User: The target is an N-acetyltransferase from Sphingobacterium.

Target sequence: MLKLPLREFPIIPGKRITLREIQPTDLLDILDISYYDGQKASTVEQAAAMQNLIQQNYHEGSSVHWGIALNDSNILAGTCGYYRGFEKEAGELGCILLPQFYGKGFMTEAMNLAIEYGKNTLRLKRIWAETSNSNQAAINLLNRLGFKKTADLEEDEVIYDYVY

Starting minibinder sequence: MTIKEWFKRAPFRRRRQFRLYLFRLARRGDSEADEAWGYVILVEAGMPPSEASPEEIARLEAIARRLLAEFEEKYPE

Predicted structure:
């Protein structure tokens, strides 16, 4: 597996979006989707702390998070990345959009870019995602992206693994 | 050891485990765990509460250290 951090933060250009480093100036735009360890930020101060932790984790080599930037405006539509360490060269892929950007194919494009990077650049041996068993939209997307269900967890959570 | 010093030394897995321990207690109605969670995330991020008095910071630190000791006893490395 390629070790993080890199000398320069990885920028991944796509057709309509680019995965780029989240900047301090993005904070207010993504406030409503700021989560850490599954808990949503309840204040701007907590959201800022979460971003600082995300940057610290990248510099420790424990995660990589991108902003999903629209190519035409550089505004973030959401965030995505590998969230919870790289134990056994595995990465947990996650992606979240702001509601006004739903239904436009941005999540599909962002996840494909992150999967390609994880597989071909990071050389992850395993790419997996966790979602609620009741989240049929996420499950349908994971299936279309080439994932298959591999485990059931507590509290109606399920694990899907990318099929190499 | 202060909460800040603990987070600087702990590996990623242990830092996450302690935060999840606090979160689970908070969801079960432990108000001190809820306060500790908010405090430790700021401290780990290098952003201690900017509007808290020294007395409030000392109170939050004491709560967080007590819960850290409980966590380490229940879930040793």
């Amino acid at each position: 597996m390629l070790k993080l951090p890199l000398r320069e933060f990885p920028i991944i250009p796509g057709k309509r979006i680019t995965l780029r480093e989240i900047q301090p100036t993005d904070l207010l735009d993504i406030l409503d989707i700021s989560y850490y360890d599954g808990q949503k930020a309840s204040t701007v101060e907590q959201a800022a702390a979460m971003q600082n932790l995300i940057q610290q984790n990248y510099h420790e080599g424990s995660s990589v998070h991108w902003g999903i930037a629209l190519n035409d405006s550089n505004i973030l539509a959401g965030t995505c990345g590998y969230y919870r360490g790289f134990e056994k060269e595995a990465g947990e892929l996650g992606c979240i959009l702001l509601p006004q950007f739903y239904g436009k194919g941005f999540m599909t494009e962002a996840m494909n870019l992150a999967i390609e990077y994880g597989k071909n650049t990071l050389r992850l041996k395993r790419i997996w995602a966790e979602t609620s068993n009741s989240n049929q939209a996420a499950i349908n997307l994971l299936n279309r992206l080439g994932f298959k269900k591999t485990a059931d967890l507590e509290e109606d959570e399920v694990i899907y693994d990318y099929v190499y | 050891m202060t909460i800040k010093e603990w987070f600087k030394r702990a590996p990623f897995r242990r830092r996450r485990q302690f935060r999840l321990y606090l979160f689970r207690l908070a969801r079960r109605g432990d108000s001190e765990a809820d306060e500790a969670w908010g405090y430790v995330i700021l401290v780990e991020a290098g952003m201690p509460p900017s509007e808290a008095s020294p007395e409030e910071i000392a109170r939050l630190e004491a709560i967080a250290r007590r819960l850290l000791a409980e966590f380490e006893e229940k879930y040793p490395e």

All structures and binding effects discussed here are predictions, not measurements.

The first candidate is Phe23Tyr, in the binder's second helix, where Phe23 rests against target Gln39. True or false: this edit costs the binder some predicted binding.

Expert: False; predicted binding is retained. Tyr23 lies against target Gln39 just as phenylalanine does. Tyrosine keeps the aromatic ring and adds a hydroxyl, which seems to make little difference here. The starting design remains the parent, the one on which the next edit is made.

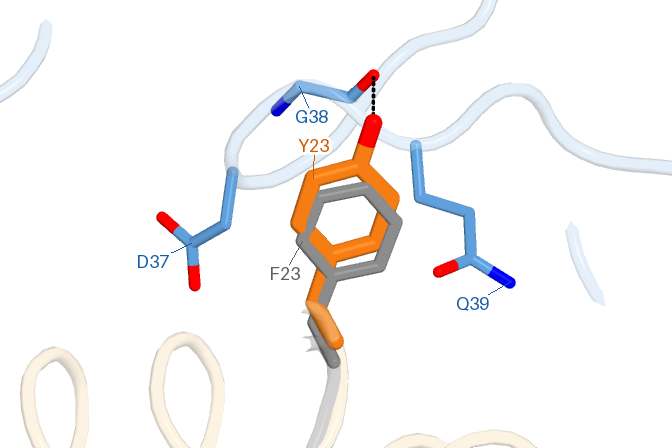
Phe23Tyr is shown with the old side chain in gray, the new one in orange, and target Asp37, Gly38 and Gln39 in blue. The close-ups each come from a single predicted structure, whose polar contacts are dashed; the text counts only contacts that most of the models share.

User: Next come Arg15His and Ala45Glu together. Binder Arg15, in the second helix, forms a salt bridge with target Glu60, and Ala45, in the third, sits against target Ala49 and Leu53. After these edits, how well does it bind?

Expert: Far less well than before, by prediction, so neither edit is kept. No reliable bound arrangement emerges, leaving no new contacts to inspect. Histidine, shorter and mostly neutral, probably gives up the salt bridge, while glutamate brings bulk and charge to a nonpolar patch. Either or both could be responsible.

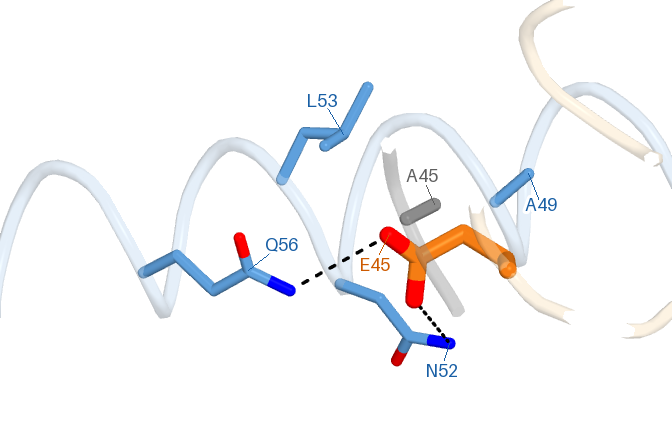
Ala45Glu is shown with target Ala49, Asn52, Leu53 and Gln56.

User: Claim: Ala45Tyr alone, at that same contact with target Ala49 and Leu53, makes a better predicted binder than the parent. Agree or disagree?

Expert: Disagree; it is predicted to bind far worse, and the parent stays. The candidate cannot be placed on the target with confidence. Alanine's methyl group lets helices approach closely, and a large ring probably has no room between them.

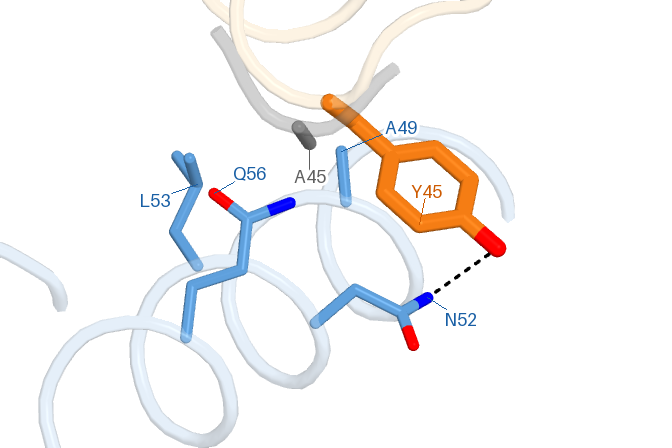
Ala45Tyr appears beside target Ala49, Asn52, Leu53 and Gln56.

User: Phe23Leu replaces the binder's ring beside target Gln39 with a branched aliphatic side chain. True or false: it sacrifices some predicted binding.

Expert: False; the computed binding improves greatly, and this candidate becomes the parent. Leu23 still touches target Gln39, so that contact alone does not explain the gain. Since phenylalanine and tyrosine fare alike, one inference is that a smaller, nonaromatic side chain fits this target loop more comfortably.

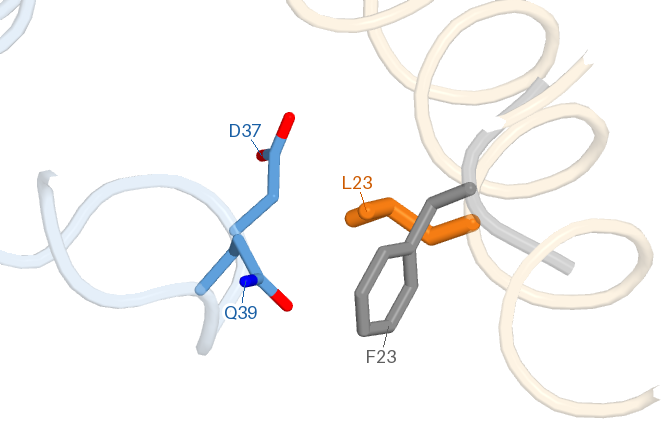
Phe23Leu is drawn with target Asp37 and Gln39.

User: Binder Arg19, in the second helix, leans on target Tyr36 and forms a salt bridge with Asp37. Binder Glu44, in the third, touches target Leu53. After Arg19Lys and Glu44Arg, how well does it bind?

Expert: The prediction is much weaker binding, and both edits are dropped. No trustworthy complex is found. Lysine keeps the positive charge but lacks arginine's flat guanidinium group, which suits both an aromatic neighbor and a carboxylate. Glu44Arg reverses a charge and adds length. Their effects cannot be separated here.

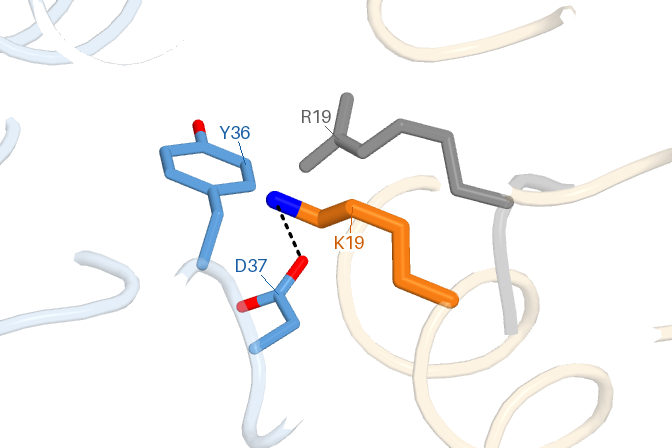
Arg19Lys is shown with target Tyr36 and Asp37.

User: Arg13, in the binder's second helix, only grazes target Glu87. Claim: Arg13Tyr improves on the parent's predicted binding. Agree or disagree?

Expert: Disagree; the two are predicted to be about equal, so Arg13 stays. Tyr13 finds no lasting partner on the target, and binder Phe12 loses its contact with target Gly85. Position 13 appears to lie at the rim and contribute little.

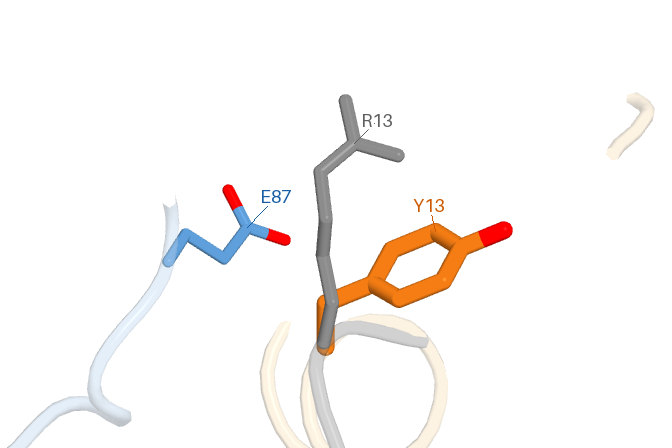
Arg13Tyr is drawn with target Glu87.

User: In the current parent, Ala45 touches target Ala49 and Leu53 and has a backbone hydrogen bond with target Gln56. True or false: Ala45Lys would cost predicted binding.

Expert: True, a great deal of predicted binding is lost, and the edit is discarded. The binder has no convincing placement on the target. Lysine is flexible, but it is probably too long for this space, and burying its charge would be costly.

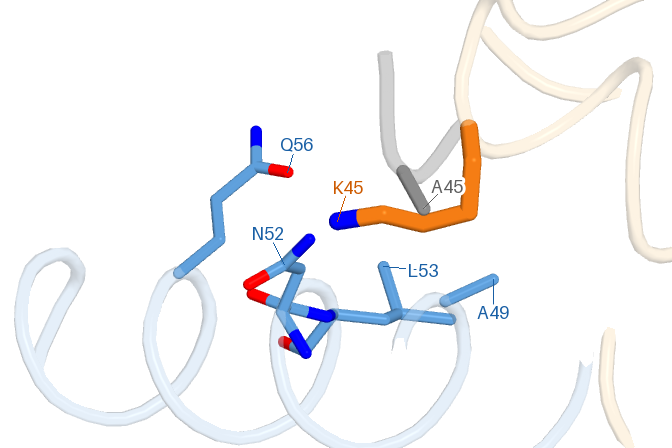
Ala45Lys is shown with target Ala49, Asn52, Leu53 and Gln56.

User: Ile41, in the binder's third helix, nestles among target Tyr36, Met50 and Leu53. After Ile41Val, how well does the candidate bind?

Expert: Less well than before, according to the prediction, so isoleucine stays. Val41 only brushes target Ala49 and Leu53, and binder Trp37 loses touch with target Met50. Valine is one carbon smaller, which likely leaves this hydrophobic patch underfilled.

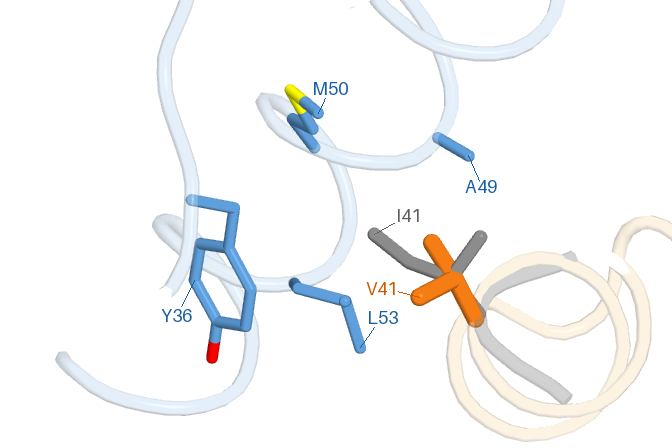
Ile41Val appears with target Tyr36, Ala49, Met50 and Leu53.

User: Leu20, in the binder's second helix, lies against target Asp37. Claim: the Leu20Arg candidate is a better predicted binder than the parent. Agree or disagree?

Expert: Disagree; computed binding is about the same, and the parent is unchanged. Arg20 still touches target Asp37, and binder Arg19 gains packing against that residue too. However, Arg20 also comes near target Arg84, so repulsion between like charges may cancel any benefit.

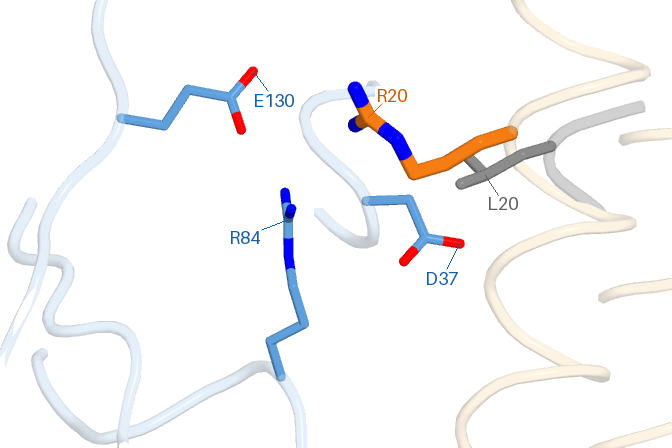
Leu20Arg is drawn with target Asp37, Arg84 and Glu130.

User: Leu42, in the binder's third helix, contacts target Glu45. True or false: Leu42His would weaken the modelled binding.

Expert: False; it gains predicted binding and becomes the parent, with Leu23 carried along. His42 reaches both Glu45 and Ala49 on the target. Elsewhere, binder Trp37 gains a hydrogen bond to target Asp37 but loses contact with Met50. Binder Arg19 gains packing against target Asp37, as does binder Met47 against target Asn52. A polar ring may suit the neighboring glutamate better than leucine does, although the wider adjustments could also explain the gain.

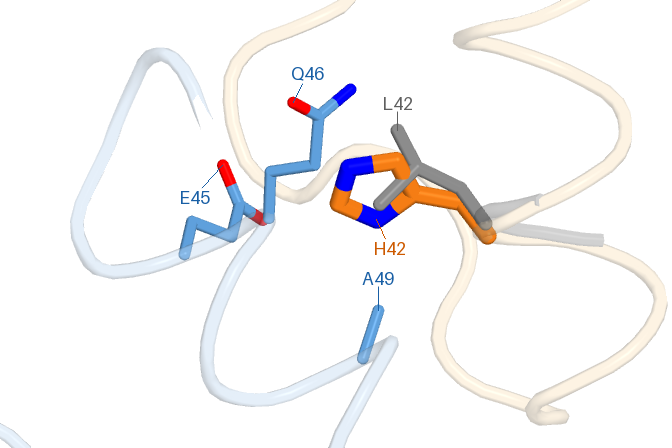
Leu42His is shown with target Glu45, Gln46 and Ala49.

User: Ala45Leu puts a larger nonpolar side chain where the binder's alanine meets target Ala49, Leu53 and Gln56. After this edit, how well does it bind?

Expert: It is expected to bind far less well, so Ala45 stays. The prediction yields no dependable bound structure. Leucine is uncharged and chemically suited to nonpolar neighbors, which points to size as the likely problem.

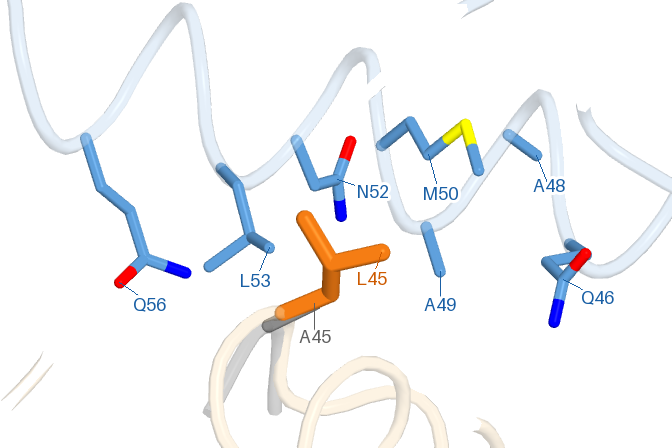
Ala45Leu, with the candidate laid onto the parent's pose, is shown among target residues including Ala49, Asn52, Leu53 and Gln56.

User: Ile3, in the binder's first helix, has no steady contact with the target, while Gly38, in the third, just skims target Gln46. Claim: Ile3Leu with Gly38Arg beats the parent in predicted binding. Agree or disagree?

Expert: Agree, it is predicted to bind better, and both edits pass into the new parent. Leu3 likewise makes no lasting contact, whereas Arg38 forms a backbone hydrogen bond with target Gln46. That bond may help, and replacing glycine often steadies a helix. Leu3 could also affect the binder's own fold, so neither edit can take sole credit.

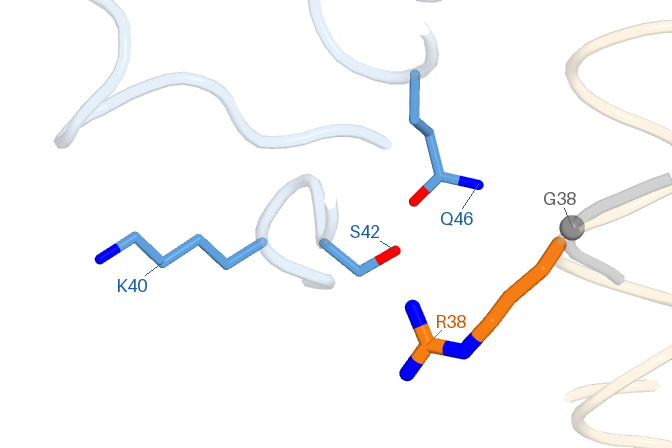
Gly38Arg appears with target Lys40, Ser42 and Gln46.

User: Ala45Gly removes the binder's methyl group from beside target Ala49 and Leu53, at the residue that has a backbone hydrogen bond with target Gln56. True or false: this costs predicted binding.

Expert: True, computed binding falls, and the edit is not kept. Gly45 has a backbone hydrogen bond with target Asn52 instead, and alanine's packing is gone. The methyl probably fills useful space, and glycine may loosen the helix. The loss is milder than with the larger replacements, suggesting that a gap is easier to tolerate than crowding.

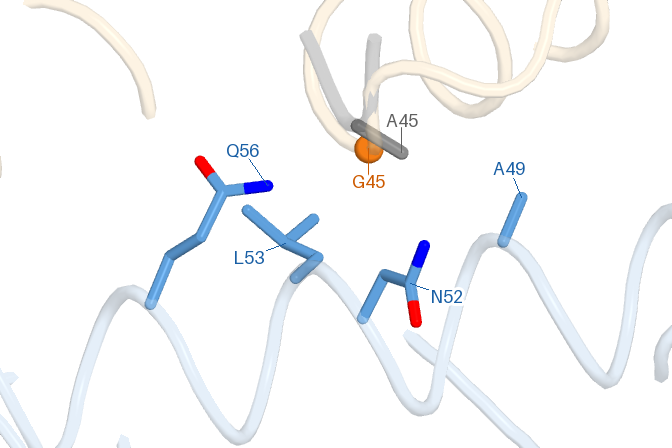
Ala45Gly is drawn with target Ala49, Asn52, Leu53 and Gln56.

User: Phe12, in the binder's second helix, lies across target Asn57, Ser62, Arg84 and Gly85. After Phe12Ala, how well does the candidate bind?

Expert: The modelled binding is weaker than before, so Phe12 remains. Ala12 has no stable contact with the target, and a new contact between binder Ala45 and target Asn52 does not compensate. The ring likely supplies a broad surface that spans the target's helix and nearby loops, beyond the reach of a methyl group.

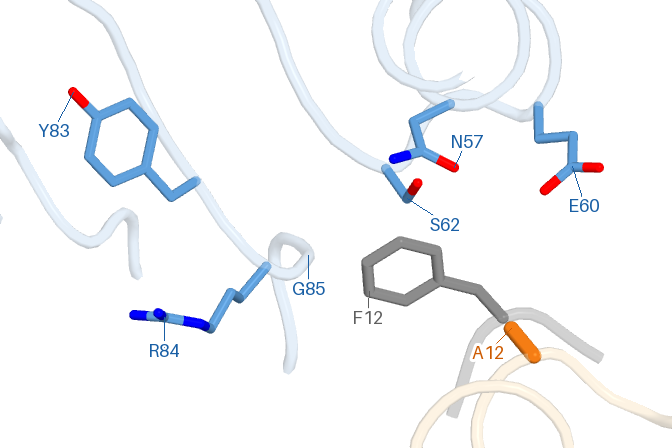
Phe12Ala is shown with target Asn57, Glu60, Ser62, Tyr83, Arg84 and Gly85.

User: Binder Glu44 rests on target Leu53. Claim: Glu44Asn gives a better predicted binder than the parent. Agree or disagree?

Expert: Disagree; it is predicted to bind worse, and the parent stands. Asn44 still touches target Leu53 and even adds a backbone hydrogen bond with target Gln56, so the contacts do not explain the loss. Glutamate's length, charge or greater tendency to form a helix might matter.

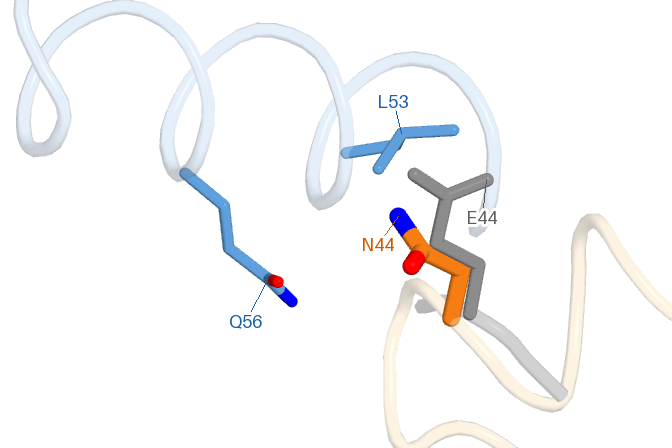
Glu44Asn appears with target Leu53 and Gln56.

User: Now Ala45Leu is made on the parent that includes Leu3 and Arg38, where the alanine still meets target Ala49, Leu53 and Gln56. True or false: the edit costs predicted binding in this setting.

Expert: True, the predicted loss is large, and alanine is retained. Here the binder shifts on the target, with Leu45 against target Ala49 and Met50. Binder Arg15 gains a hydrogen bond to target Asn57, while binder Ile41 and Met47 reach target Gln39 and Glu45, respectively. In exchange, binder Arg19 loses its packing against target Tyr36, and binder Leu20 and Leu23 leave target Asp37. The extra bulk seems to push the binder out of its preferred seat.

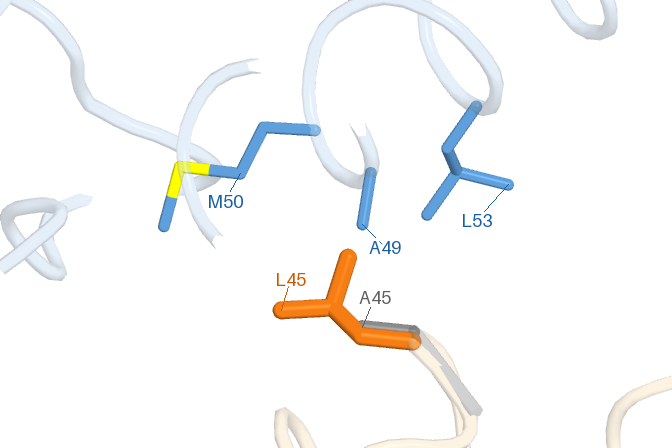
Ala45Leu, with the parent laid onto the new pose, is shown with target Ala49, Met50 and Leu53.

User: Glu44Asp shortens the binder's side chain beside target Leu53 while keeping its charge. After this edit, how well does it bind?

Expert: Less well than before, by prediction, so Glu44 stays. Asp44 still touches target Leu53, leaving no obvious explanation in the contacts. Negative charge alone is apparently not enough. Aspartate and asparagine are both shorter than glutamate and less favorable in helices, and either property could account for both results.

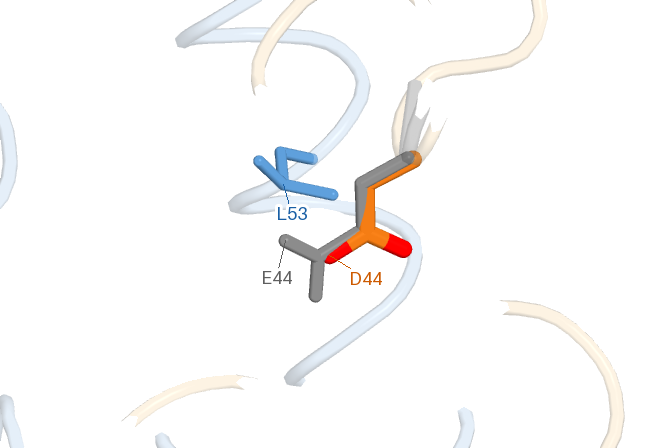
Glu44Asp is drawn with target Leu53.

User: Which design is the best overall?

Expert: The current parent, carrying Ile3Leu, Phe23Leu, Gly38Arg and Leu42His. It is predicted to bind far better than the starting design, and its interface is modelled with confidence.

Final sequence: MTLKEWFKRAPFRRRRQFRLYLLRLARRGDSEADEAWRYVIHVEAGMPPSEASPEEIARLEAIARRLLAEFEEKYPE

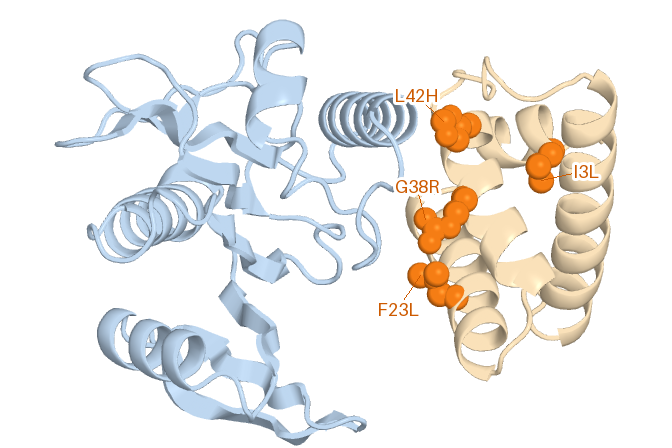
The whole final complex is shown with the target in pale blue, the binder in pale orange, and side chains that differ from the start as orange spheres.

User: What does this target want from a binder?

Expert: Along the binder's third helix, the predictions favor a close fit to the target helix bearing Ala49 and Leu53. That means alanine at 45, isoleucine rather than valine at 41, and glutamate at 44. Histidine is preferred to leucine at 42, beside target Glu45, and Arg38 is favored, though only tested together with Leu3.

Along the second helix, they favor a broad ring at 12 and leucine over an aromatic residue at 23. Binder Arg15 and Arg19 pair with target Glu60 and Asp37 and look worth keeping, although neither is edited alone. Binder Trp37, from the third helix, also engages the target's Asp37 loop but is untested. Positions 13 and 20 tolerate the replacements tried.

Above all, the predictions argue against anything larger than alanine at binder position 45, whether charged, aromatic or aliphatic. They also disfavor glycine there, and shorter side chains at 12, 41 and 44.